# Mutating a minibinder against a Legionella DUF1311 domain-containing protein

The target is a DUF1311 domain-containing protein from Legionella: MVNLHFKRILILGLLTVSFNTNAQTDKNVLMQRCRDLSENIISLVYSQGRSSCVEKLSSASMEVEAAGDWIMADNPLSAKQELEHAMFSLQYAELNSCNRYIQISHAKLEAQKIRNLL

The starting minibinder: SKTERELIVELASEIVEEVLEKGGTFLDAVRLAKQRLEEARAGGDPEIAKLSKRAVVNEVIKVFKESQ

Predicted structure:
Amino acid sequence: MVNLHFKRILILGLLTVSFNTNAQTDKNVLMQRCRDLSENIISLVYSQGRSSCVEKLSSASMEVEAAGDWIMADNPLSAKQELEHAMFSLQYAELNSCNRYIQISHAKLEAQKIRNLL
Amino acid sequence: SKTERELIVELASEIVEEVLEKGGTFLDAVRLAKQRLEEARAGGDPEIAKLSKRAVVNEVIKVFKESQ
């Protein structure tokens, strides 16, 4: 009984510290990473010939930009959802003969890294 | 009266024409589209302020690529 009570106090303290540190330190940096990623993705649209590649990459760019907006609005859940939609769109482009597939794969990895830090 | 889609097509055409006239790039056109919406939403034209950023940017992409 005493060990269980002590463990609950420790868990509560750790959660409080983690929450404060993450919320303060990463917000502006993660938003700027979203902005930079969004522009990188839109630049890949320039080299696309297939309409489905244009559509998926432009969607991914807008979803990443929207994620940055959600981060600045203190809504990490919505930001995560937008990044997940962007990753699906980038995976489609990566697997469906879109031009610049290495850069598309790198963009998907960056979206995943940003999502994991939310 | 113009529909929302007609406004989007007109705005995208104006943006791409302006950017191409100045020798700008594809990225310049996308940036100008976002700037025009920000200006409208900050107290400019209320009909433009209501337009979806995604819809305007997608139309700019389409018009720019078709002009090449």

None of these binders has been made or assayed, so every structure and binding effect is a prediction.

## V to L at position 30

V30, on the binder's second helix, rests against the target's I42. The leucine variant ranks far lower than the starting design and cannot be placed reliably on the target. Leucine is still hydrophobic but a carbon larger, which suggests there is little spare room here.

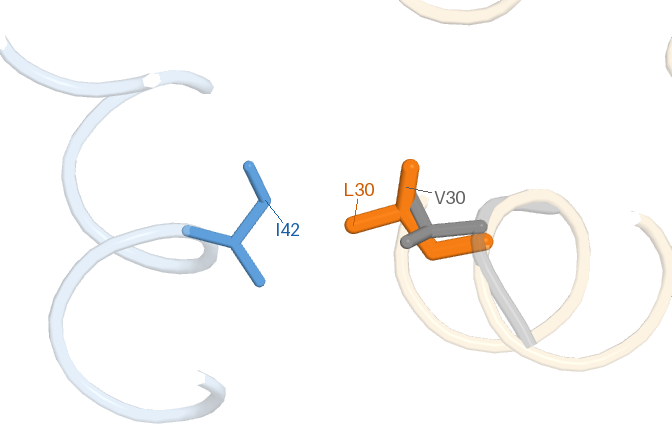
V to L at position 30 beside target I42, overlaid on the earlier pose, with the old side chain gray, the new orange and the target blue. The close-ups each come from a single predicted structure, whose polar contacts are dashed; some don't hold up in repeat predictions, and the text doesn't count them.

## I to A at position 61

On the binder's fourth helix, I61 touches the target's V45. Alanine is predicted to weaken binding, and no dependable binding mode emerges. A methyl group probably leaves too much of this hydrophobic patch uncovered.

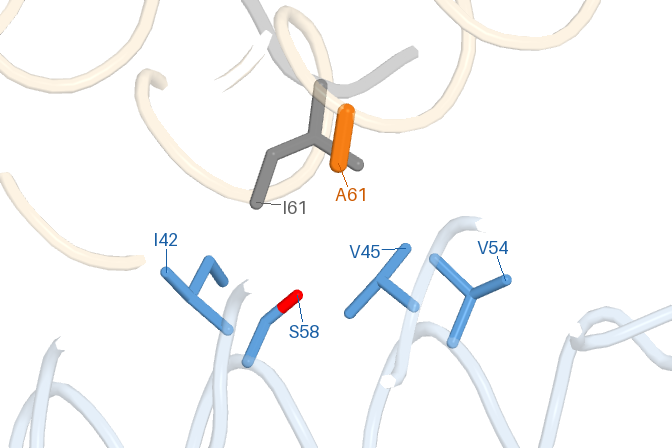
I to A at position 61, with target I42, V45, V54 and S58.

## K to M at position 65

A turn further along, the binder's K65 hydrogen-bonds to the backbone of target Y46 and Q48. With methionine the modelled interaction gets much stronger, and this variant becomes the running best. M65 lies against target Y46 and V54, while the binder's Q68 gains a hydrogen bond and packing with Y46. A flexible, nonpolar chain can plausibly cover this surface without the cost of stripping water from a charge.

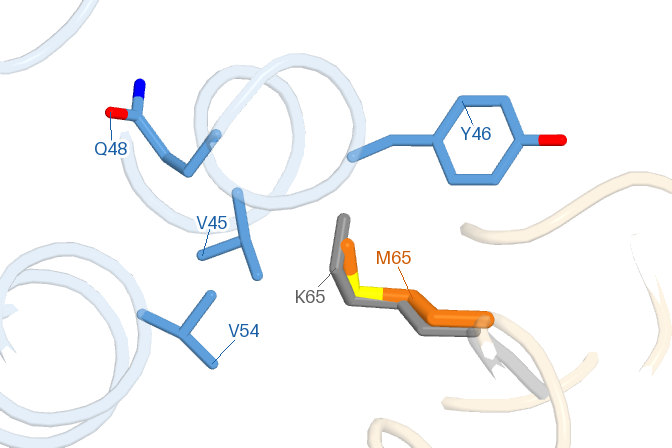
K to M at position 65, with target V45, Y46, Q48 and V54.

## F to W at position 64

The binder's neighbouring F64 leans on target Y46. Tryptophan ranks lower than the running best. It makes no lasting contact with the target, and the binder's M65 loses its hold on Y46 and V54, so the larger ring seems to disturb the packing next door.

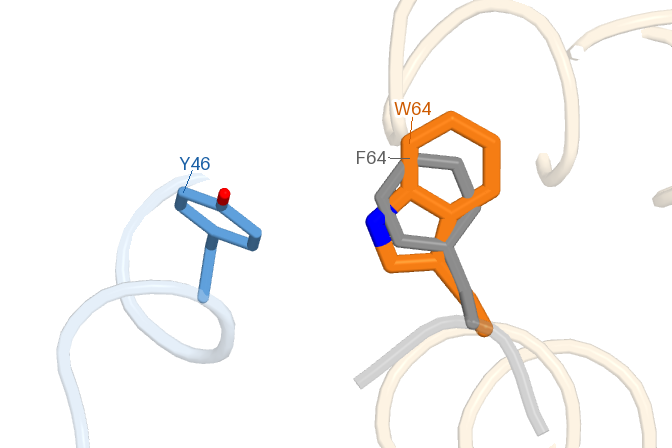
F to W at position 64, with target Y46.

## V to D at position 30

Aspartate replaces the binder valine that meets target I42. The mutation is predicted to be severely damaging, leaving the binder's placement uncertain. The likely trouble is a carboxylate facing a hydrocarbon side chain that cannot compensate its charge.

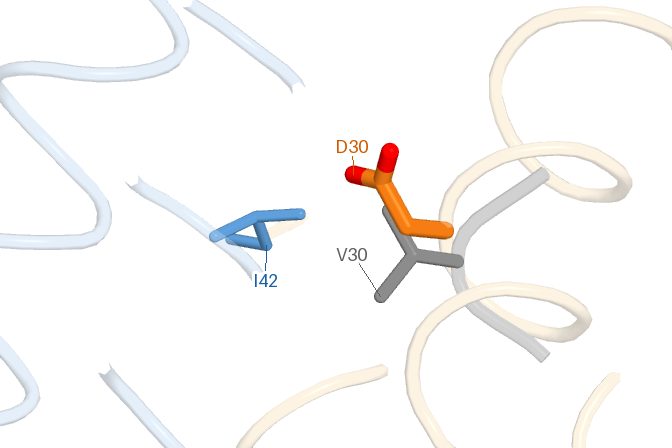
V to D at position 30, with target I42.

## M to V at position 65

In the running best, M65 spans target Y46 and V54. Valine ranks far lower. It keeps no consistent contact with the target, suggesting that a hydrophobic residue here also needs methionine's reach.

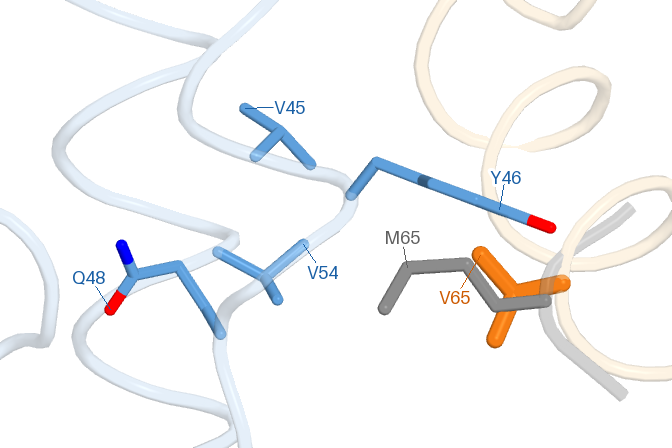
M to V at position 65, with target V45, Y46, Q48 and V54.

## K to R at position 53

K53, on the binder's fourth helix, lies along target M62 and forms a salt bridge with target E65. Arginine is predicted to weaken binding. It pairs with both E65 and D69 on the target but gives up M62, and the added bridge may not repay the lost packing.

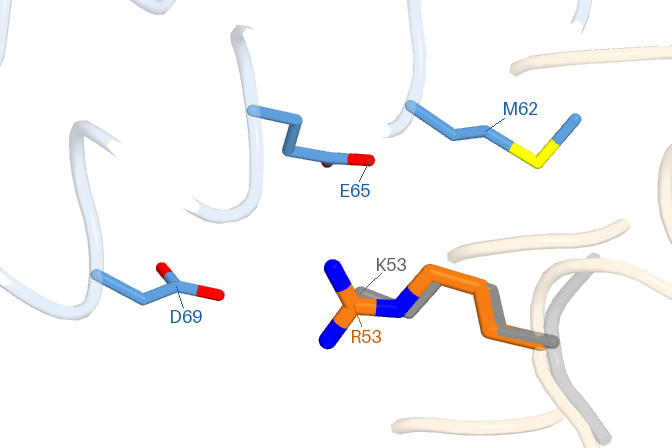
K to R at position 53, with target M62, E65 and D69.

## M to Y at position 65

An aromatic ring takes the place of the binder methionine that touches target Y46 and V54. The modelled interaction gets much weaker. Yet tyrosine keeps both contacts and adds hydrogen bonds to the backbone of target V45 and Y46. The contacts do not explain the drop, though a rigid ring may be harder to accommodate.

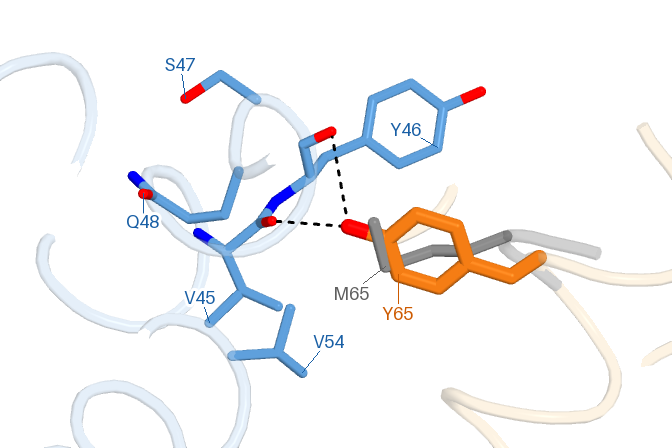
M to Y at position 65, with target V45, Y46, S47, Q48 and V54.

## K to H at position 53

This variant exchanges the binder lysine that engages target M62 and E65 for histidine. It ranks far below the running best, with no trustworthy arrangement of the complex. Histidine is shorter and mostly uncharged at neutral pH, so it probably cannot sustain the salt bridge.

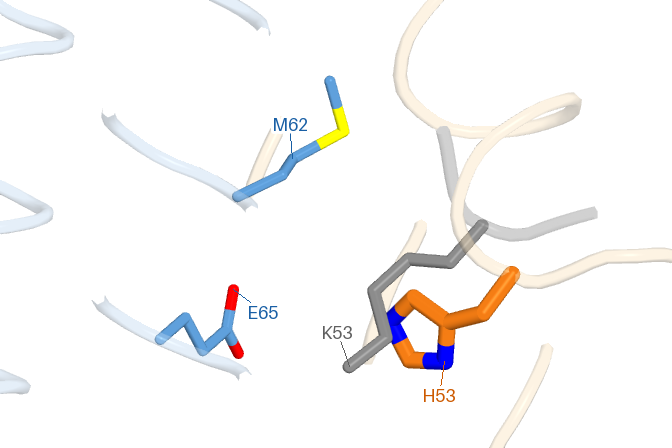
K to H at position 53, with target M62 and E65.

## I to Y at position 61

In the running best, I61 only grazes target I42, V45, V54 and S58. Tyrosine is predicted to be highly damaging, and the binder finds no convincing seat. Those light contacts apparently do not mean there is room for a large ring with a polar tip.

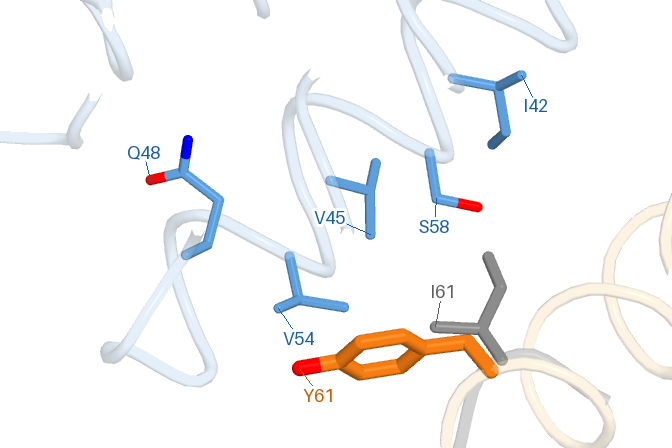
I to Y at position 61, overlaid on the earlier pose, with target I42, V45, Q48, V54 and S58.

## K to E at position 34

From the binder's second helix, K34 lies against target E65 and forms a salt bridge with it. Reversing the charge is predicted to weaken binding sharply. The docking becomes uncertain, plausibly because two carboxylates now repel each other.

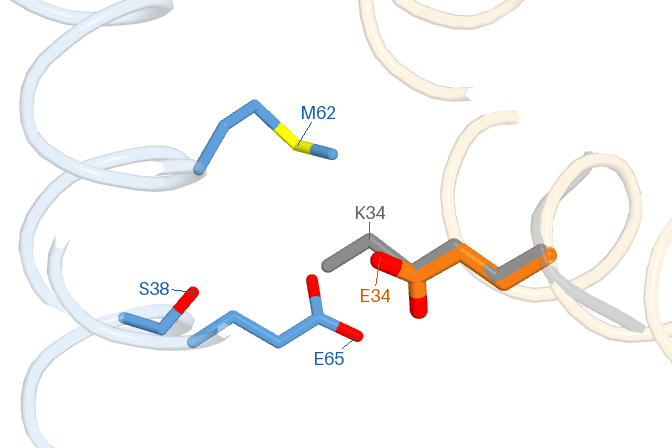
K to E at position 34, overlaid on the earlier pose, with target S38, M62 and E65.

## F to G at position 26

F26, on the binder's second helix, covers target I42, V45 and Y46, and glycine removes the side chain entirely. The mutation is predicted to be strongly advantageous and joins M65 in the new running best.

The G26 backbone hydrogen-bonds to target Y46. The binder's L27 now meets target I42 and its I61 meets target Y46, although its Q68 lets go of that tyrosine. Removing the ring may let the binder settle more closely, so a side chain with several contacts can still be in the way.

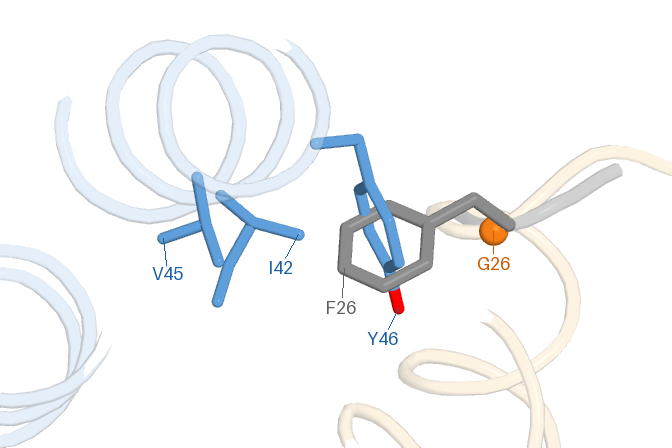
F to G at position 26, with target I42, V45 and Y46.

## F to L at position 64

The binder's F64 still sits against target Y46. With leucine there, the variant ranks far lower than the new running best. Leucine also touches Y46, so the contacts leave this unexplained. Taken with the tryptophan result, it suggests that the phenyl ring's particular size and shape matter.

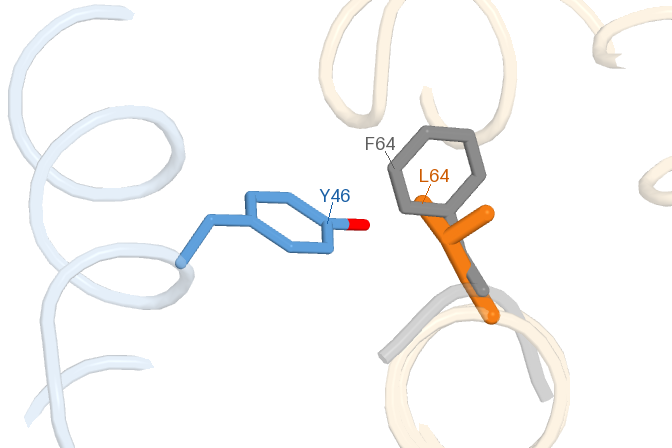
F to L at position 64, with target Y46.

## K to L at position 34

Here an uncharged chain replaces the binder's K34, a salt-bridge partner of target E65. The modelled interaction gets far weaker, and no well-defined complex results. Since glutamate also fares badly, the positive charge is probably what this position contributes.

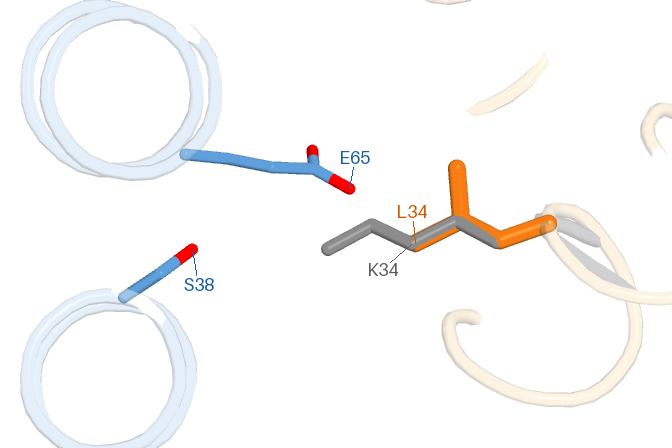
K to L at position 34, overlaid on the earlier pose, with target S38 and E65.

## R to L at position 31

R31, on the binder's second helix, forms a salt bridge with target E39. Leucine is predicted to weaken binding greatly. It still touches E39, but nonpolar contact with an acid is presumably a poor substitute for an ion pair.

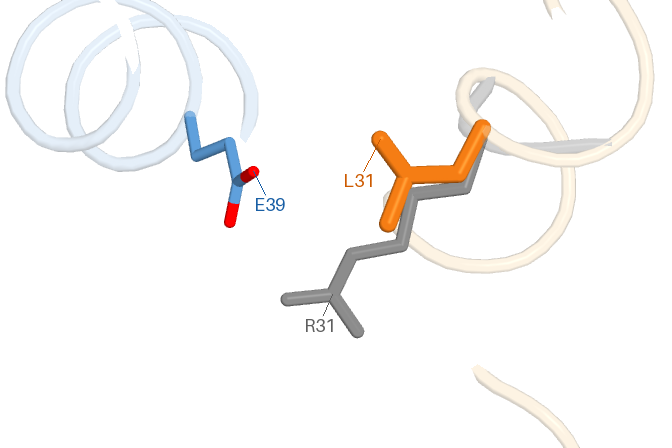
R to L at position 31, with target E39.

## R to E at position 31

The same binder arginine, paired with target E39, now becomes an acid. This variant ranks far lower, and its position on the target is unresolved. Repulsion likely compounds the loss of the bridge.

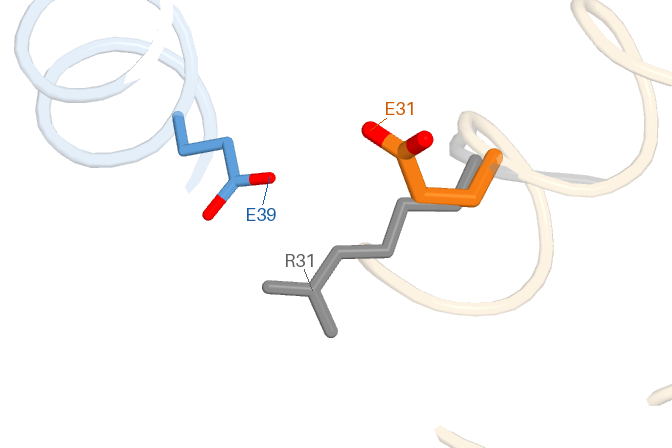
R to E at position 31, with target E39.

## L to I at position 27

The binder's L27, next to the new glycine, contacts target E39 and I42. Its isomer is predicted to be very damaging. Isoleucine retains both contacts and adds target S43, so lost contacts are not the explanation. Branching nearer the backbone might hinder the helix's close approach.

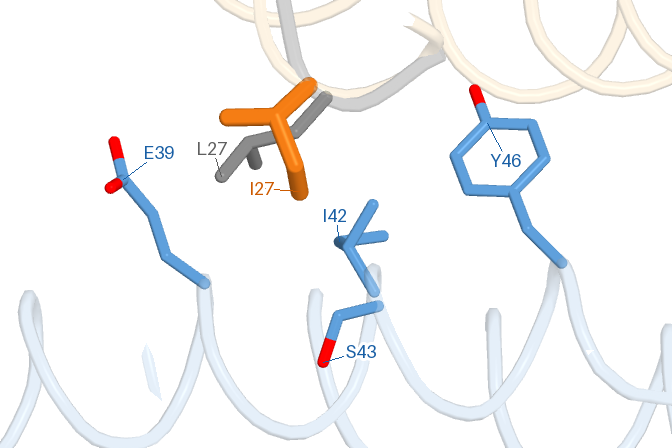
L to I at position 27, with target E39, I42, S43 and Y46.

## I to M at position 61

The binder's I61 now rests on target V45 and Y46. Methionine ranks lower, even though it keeps both contacts and also reaches target S58. The contacts give no clear reason, but ordering a more flexible chain may cost more than it returns here.

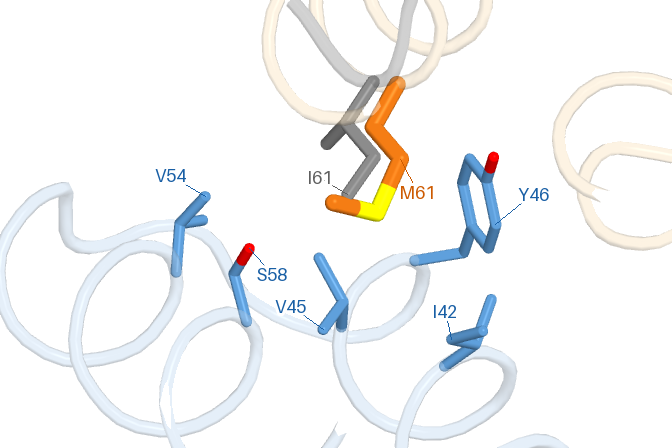
I to M at position 61, with target I42, V45, Y46, V54 and S58.

## The resulting design and what the target wants

The best design overall carries F to G at position 26 and K to M at position 65. It ranks far higher than the start, with a confidently predicted interface.

Its sequence: SKTERELIVELASEIVEEVLEKGGTGLDAVRLAKQRLEEARAGGDPEIAKLSKRAVVNEVIKVFMESQ

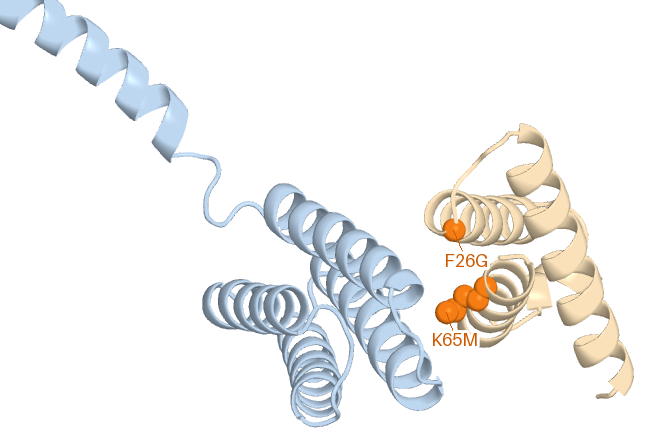
The final complex, with the target pale blue, the binder pale orange and the side chains that differ from the start as orange spheres.

The predictions favor closely fitted nonpolar packing over the target's I42, V45, Y46 and V54. On the binder, that means leucine at 27, a compact valine at 30, isoleucine at 61, phenylalanine at 64 and a long, flexible methionine at 65. At 26 they prefer glycine to phenylalanine, with the backbone bonding to target Y46.

They also favor positive charges opposite the target's acids: binder R31 against target E39, and binder K34 and K53 against target E65, with lysine preferred to arginine or histidine at 53. The binder's R54, V57 and N58 meet target S59, M62 and S58 respectively, but no variant tests them.

The changes to avoid, on these predictions, are removing or reversing those charges, putting an acid at 30, adding bulk at 30, 61, 64 or 65, and trimming 61, 64 or 65. Even swaps of similar size at 27 and 61 rank lower despite touching more of the target, so shape appears to matter more than extra contact.